Biochemist: The target is a DUF6894 domain-containing protein from Hyphomicrobiales, possibly a single domain of it: MQLYYFILKTGKQTVPDSEGQELLDEPAARQHAVAVARQLMQNREAGTRNWRIQVCDDYLKPLFEVFFAEIDETLDRFPPHVSASVEYVARAAAKLNDAIGAMQATLRDVRQTLLQADQILSAIPGARV

The starting design is a 63-residue minibinder: SEIREIVREFSEELREFRAEIDEIEEEIRDLPGGIRRSFERKAREQREIVRELEEILREIAAA

The two are predicted to dock like this:
């Protein structure tokens, strides 16, 4: 038995999992994530195809992700190249969201560093002009 | 109908990404040149990816 965390990502929002779930192994954790995803897709009025569940270990290290578009059986009605394109867009959009988020986080760090440097310089007599 | 909804949902997400990239471009205008250029290069790369995904969505909508 191992503790796994299931973090829901809904585009711009992240819904953390504060409790986690004890499951036998990673295949069991994947099964649980797929079941949760299917329940969420059934209960939503709006589309959930751009959602994913990130599965983490007990140190919150990412192990794998379950993309709703990849398990959405309603896509099986489309030609295979259409379904594959939808899945590709879902994965690429997630990577794009992560890359933009990283840029935003780095920008915040740069701004904080510059603000701290300005505060230090303002506190030093004779350093300001 | 259903494919149109899929395209609409992802297109909305891509429009949000464009808006976020625009905000980054605005926020970096007063940064030192080396740092600003690094962010500008990354922002251009992300815009190109957005454009690629928009093209794929148009192809999906045409199918």
């Amino acid at each position: 038995m191992q503790l796994y965390y299931f973090i829901l990502k809904t585009g711009k929002q992240t819904v953390p999992d504060s409790e986690g779930q004890e499951l036998l192994d990673e295949p069991a954790a994947r099964q649980h994530a797929v079941a949760v995803a299917r329940q969420l897709m059934q209960n939503r009025e709006a589309g959930t195809r751009n959602w994913r569940i990130q599965v983490c270990d007990d140190y919150l290290k990412p192990l794998f992700e379950v993309f709703f578009a990849e398990i959405d059986e309603t896509l099986d009605r489309f030609p295979p190249h259409v379904s594959a394109s939808v899945e590709y867009v879902a994965r690429a959009a997630a990577k794009l969201n992560d890359a933009i988020g990283a840029m935003q986080a780095t920008l915040r760090d740069v701004r904080q560093t510059l603000l701290q440097a300005d505060q230090i310089l303002s506190a030093i007599p004779g350093a300001r002009v | 109908s259903e494919i149109r909804e899929i395209v609409r949902e992802f297109s909305e997400e891509l429009r949000e990404f464009r808006a976020e990239i625009d905000e980054i471009e605005e926020e970096i205008r007063d940064l030192p040149g080396g740092i600003r250029r690094s962010f500008e290069r990354k922002a251009r790369e992300q815009r190109e990816i957005v454009r690629e995904l928009e093209e794929i969505l148009r192809e999906i909508a045409a199918a």

Where do the two meet?

Structural biologist: Every structure and effect here is a prediction, with no binding measurements behind it. The binder's two helices lie along a largely hydrophobic helical face of the target, which includes Val89, Leu96, Ile100, Met103 and Leu107. The first binder helix also reaches target loops bearing Lys12, Gly47, Arg49, Asn50 and Phe78. Each trial is compared with the working design, the best so far, initially the starting sequence.

Biochemist: What happens with E9L?

Structural biologist: Binder Glu9 rests against target Gly47 and hydrogen-bonds to its backbone. With leucine, computed binding goes down sharply. The variant has no reliable placement on the target, so its contacts are unknown. A hydrocarbon side chain probably makes a poor neighbour for exposed loop backbone.

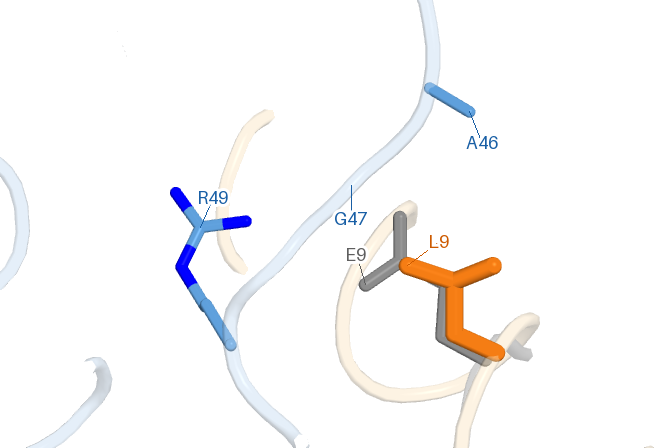
E9L is laid onto the earlier pose near target Ala46, Gly47 and Arg49, with the old side chain gray, the new one orange and target residues blue. Only one of the repeated predictions is pictured each time, with dashes for its possible hydrogen bonds; the discussion ignores those that don't recur across predictions.

Biochemist: And I3M, near the binder's amino terminus?

Structural biologist: Ile3 leans on target Phe78. Computed binding falls a long way with methionine, and the arrangement of the complex becomes uncertain. Both residues are hydrophobic, so the compact, branched isoleucine may simply fit that ring better than a flexible chain.

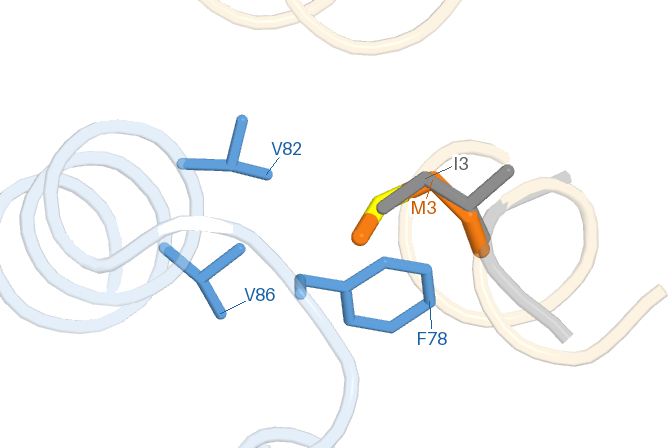
I3M is shown with target Phe78, Val82 and Val86.

Biochemist: What does F10V do?

Structural biologist: Binder Phe10 spans two parts of the target, touching loop residues Arg49 and Asn50 and helix residues Val89 and Ala90. The substitution sends computed binding far down. Valine only grazes Val89, binder Glu2 loses its salt bridge to Arg49, and binder Glu9 loses contact with Gly47. Valine is probably too small for this space.

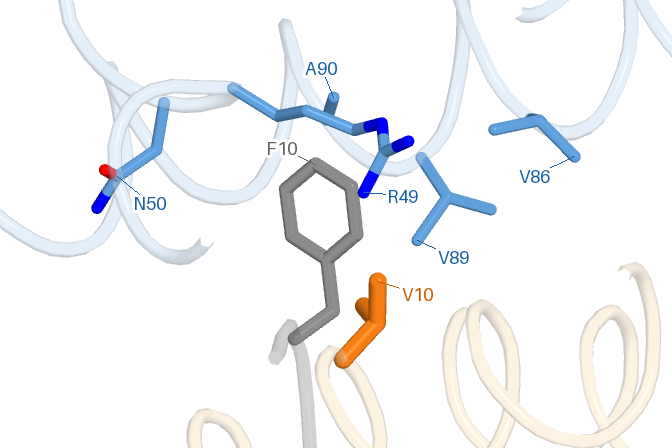
F10V appears among target Arg49, Asn50, Val86, Val89 and Ala90.

Biochemist: How about F10I at the same position?

Structural biologist: This replaces the same bridging ring, yet computed binding is essentially unchanged. Isoleucine just brushes target Val86 and Val89. The binder's Glu2 salt bridge and Glu9 hydrogen bond vanish again, as does its Ile6 contact with Val86. However, binder Ile3 gains target Val82, and binder Leu53 gains Val89. That packing, with a little more bulk than valine offers, may compensate. The working design keeps Phe10.

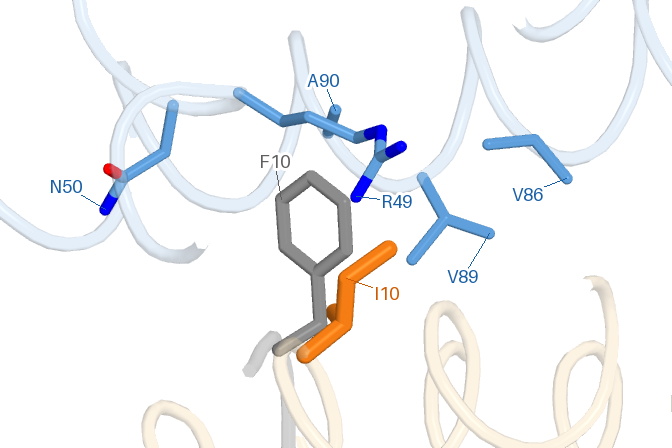
F10I is drawn with target Arg49, Asn50, Val86, Val89 and Ala90.

Biochemist: On the binder's second helix, what comes of I56F?

Structural biologist: Ile56 sits against target Tyr88 and Val89. Phenylalanine brings a steep drop in computed binding. No dependable pose emerges, and one plausible reading is that the larger, rigid ring cannot fit where isoleucine does.

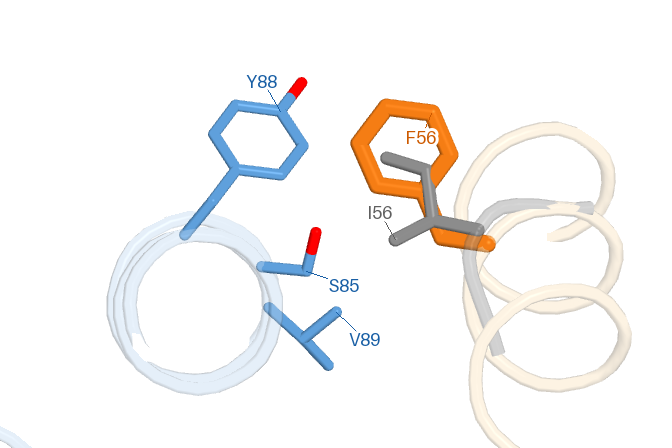
I56F is shown beside target Ser85, Tyr88 and Val89.

Biochemist: What about E27I?

Structural biologist: Binder Glu27 touches target Leu107 and makes a backbone hydrogen bond with target Arg111. Computed binding goes down heavily, and the binder cannot be placed with confidence. Losing a negative charge near the arginine may matter, and isoleucine is also generally less favorable in a helix.

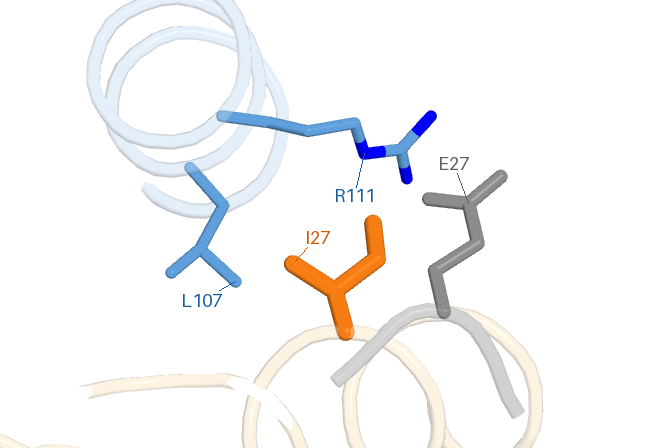
E27I appears next to target Leu107 and Arg111.

Biochemist: How does the trial of L53K turn out?

Structural biologist: Binder Leu53 contacts target Ala92. With lysine, computed binding is much lower. There is no trustworthy structure to inspect, but the likely cost is burying a charge against a hydrophobic stretch of the target helix.

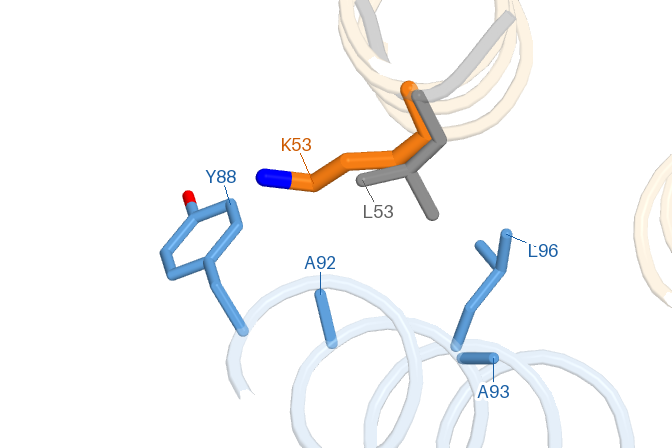
L53K is laid onto the earlier pose beside target Tyr88, Ala92, Ala93 and Leu96.

Biochemist: Back at binder position 10, what does F10W give?

Structural biologist: Phe10 lies between the target's Arg49 and Asn50 on one side and Val89 and Ala90 on the other. Tryptophan takes computed binding far down. The binder adopts a different pose, with Trp10 against target Met103 and Leu107, well along the helix. The double ring is presumably too large for the original site, which seems to accept only a limited range of sizes.

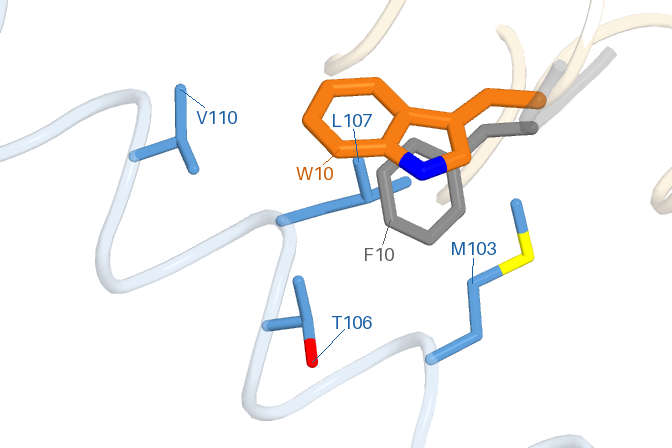
F10W is shown with the old binder laid onto the new pose, near target Met103, Thr106, Leu107 and Val110.

Biochemist: And Q46T?

Structural biologist: Binder Gln46 lies against target Leu96. A large fall in computed binding follows the substitution, and the pose is unresolved. Threonine is shorter and branches close to the backbone, so it may lack both glutamine's reach and its ease in a helix.

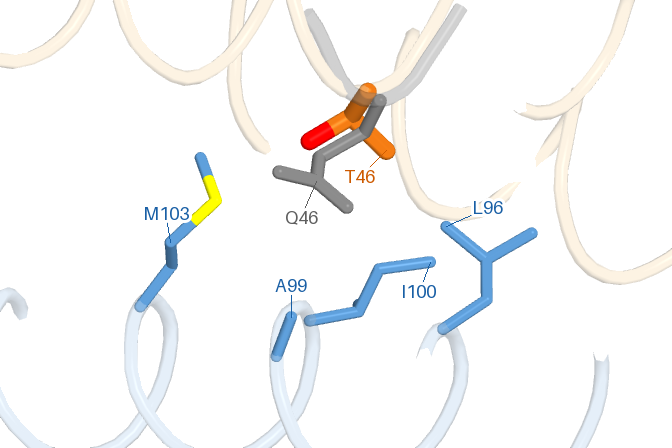
Q46T is laid onto the earlier pose near target Leu96, Ala99, Ile100 and Met103.

Biochemist: What is the effect of E20S?

Structural biologist: Binder Glu20 touches target Lys12 and Ile100, forming a salt bridge with the lysine. Computed binding goes up with serine, so E20S enters the working design. Ser20 hydrogen-bonds to Lys12, giving up the salt bridge and the packing. Those contacts alone don't explain the gain, though a small polar residue might let the helices settle together more easily while still partnering the lysine.

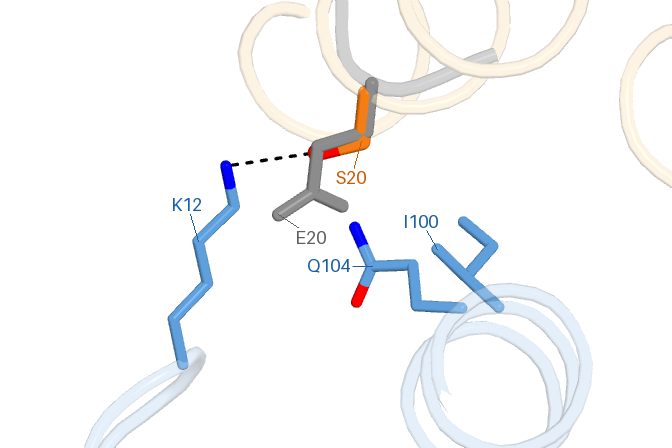
E20S is drawn with target Lys12, Ile100 and Gln104.

Biochemist: With Ser20 in the binder, what does Q46N do?

Structural biologist: Binder Gln46 still rests on target Leu96. Shortening it to asparagine lowers computed binding greatly. Asn46 also touches Leu96, while distant binder Glu2 loses a hydrogen bond to target Thr74, so the local contacts reveal little. Like threonine, asparagine is shorter and less suited to a helix than glutamine, which could account for both results.

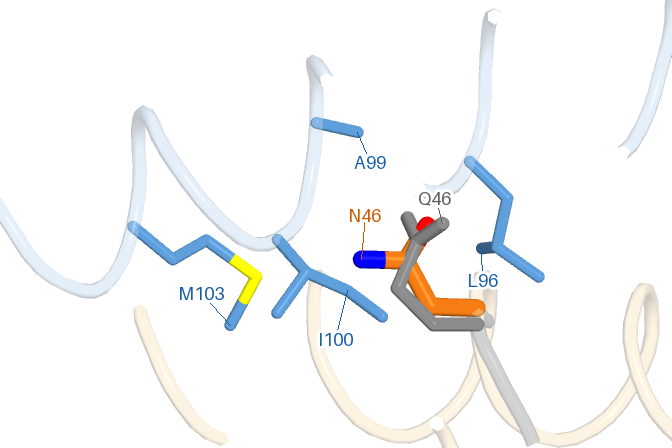
Q46N appears with target Leu96, Ala99, Ile100 and Met103.

Biochemist: What about V50I, a turn further along?

Structural biologist: In the working design, Val50 also touches target Leu96. Computed binding holds about level. Isoleucine makes the same contact, suggesting that its extra carbon is accommodated but adds little. Val50 stays.

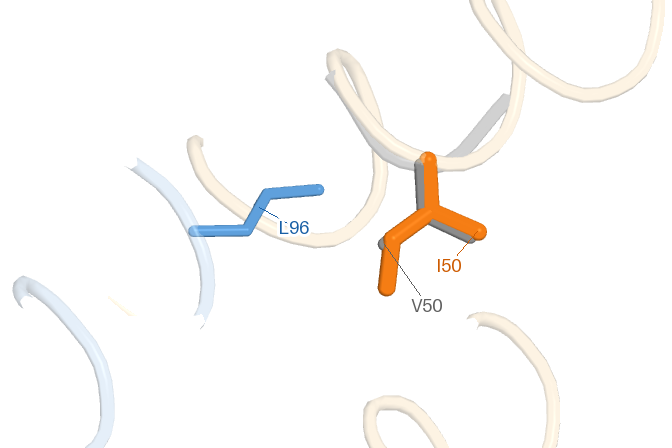
V50I is shown against target Leu96.

Biochemist: And L53I?

Structural biologist: Binder Leu53 now contacts target Tyr88 and Ala92. The substitution makes no real difference to computed binding. Ile53 keeps Ala92 and trades Tyr88 for Val89. Binder Glu2 loses its bond to target Thr74 here too, so that loss alone is unlikely to explain Q46N. Taken with L53K, this suggests that position 53 needs hydrophobic character more than an exact shape. Leucine is retained.

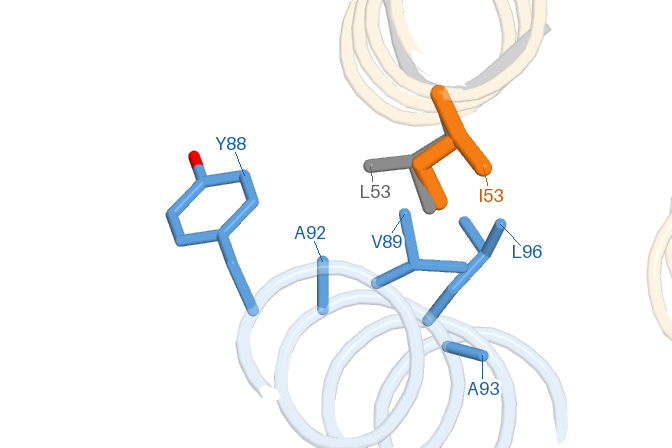
L53I is drawn among target Tyr88, Val89, Ala92, Ala93 and Leu96.

Biochemist: How does E27W fare?

Structural biologist: Binder Glu27 has its contact with target Leu107 and its backbone hydrogen bond with Arg111. Computed binding goes down by a wide margin. Tryptophan lies against both residues, and binder Ile24 gains contact with Leu107, but the hydrogen bond is gone. Since isoleucine also does badly, extra hydrophobic surface seems a poor exchange for glutamate beside this arginine.

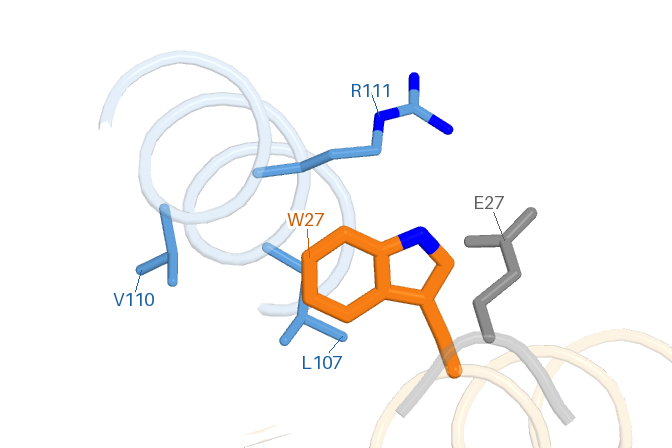
E27W appears beside target Leu107, Val110 and Arg111.

Biochemist: What happens with F17I?

Structural biologist: Binder Phe17 occupies the middle of the interface, against target Ala93, Leu96, Asn97 and Ile100. Isoleucine raises computed binding, and F17I joins E20S in the working design. Ile17 touches the same residues, while its neighbours gain contacts: binder Phe10 reaches target Val86, binder Glu13 hydrogen-bonds to Asn97, and binder Ser20 meets Ile100. A smaller hydrophobic side chain probably allows the surrounding helix to sit closer.

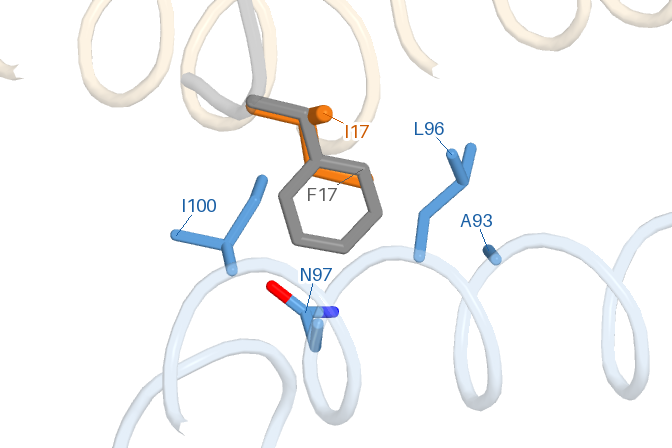
F17I is shown with target Ala93, Leu96, Asn97 and Ile100.

Biochemist: On that background, what does K42M change?

Structural biologist: Binder Lys42 lies alongside target Met103. Computed binding stays much as it is. Methionine preserves the contact, which suggests that lysine's hydrocarbon stem matters more here than its charge. Elsewhere, binder Glu9 loses its hydrogen bond to target Gly47. The substitution is not carried forward.

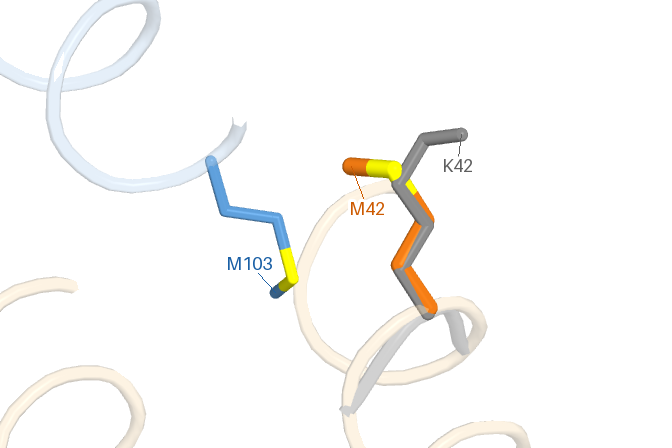
K42M is drawn next to target Met103.

Biochemist: And I60L?

Structural biologist: Binder Ile60 touches target Ser85 at one end of the interface. Leucine leaves computed binding roughly unchanged, so isoleucine stays. Leu60 keeps Ser85 and adds target Val82, but binder Phe10 loses target Val86, and binder Glu9 parts from target Gly47 altogether. These changes may offset each other. They also suggest that the Gly47 contact alone cannot explain the cost of E9L.

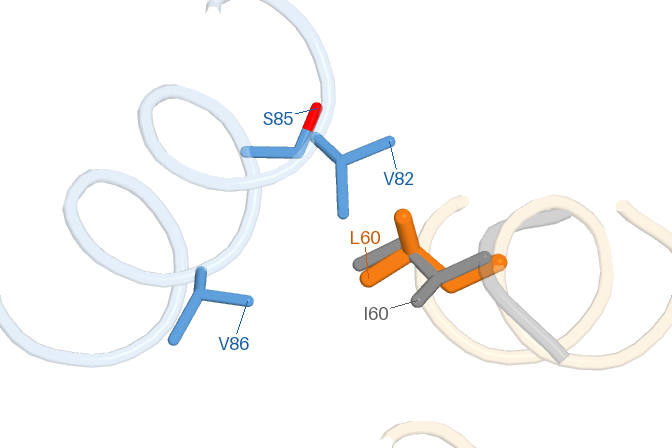
I60L appears with target Val82, Ser85 and Val86.

Biochemist: Which design ranks highest overall?

Structural biologist: The one carrying E20S and F17I. Its computed binding is far above that of the start, and its interface is predicted with confidence. Its sequence is: SEIREIVREFSEELREIRASIDEIEEEIRDLPGGIRRSFERKAREQREIVRELEEILREIAAA

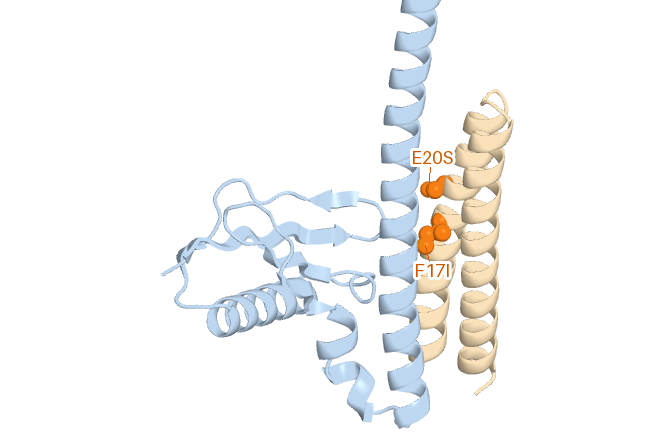
The whole final complex has the target in pale blue and the binder in pale orange, with the E20S and F17I side chains as orange spheres.

Biochemist: So what does this target want from a binder?

Structural biologist: The predictions favor a closely fitted hydrophobic strip along the target helix. At its centre, binder position 17 does better with isoleucine than phenylalanine, and position 20 with serine than glutamate beside target Lys12. Binder position 10 accepts phenylalanine or isoleucine, 53 and 60 take leucine or isoleucine, 50 takes valine or isoleucine, and 42 takes lysine or methionine. Isoleucine is preferred at 3 and 56. Binder Ile21, Ile24, Ile28 and Phe39 extend the strip from target Ile100 to Leu107, though no trial varies them.

Around that strip, the predictions favor keeping the binder's polar residues: Glu9 by the target's Gly47 and Arg49, Glu27 by its Arg111, and Gln46 over its Leu96. They argue against hydrophobic replacements for those glutamates, shorter polar residues at 46, lysine at 53, methionine at 3, phenylalanine at 56, and anything as small as valine or as large as tryptophan at 10.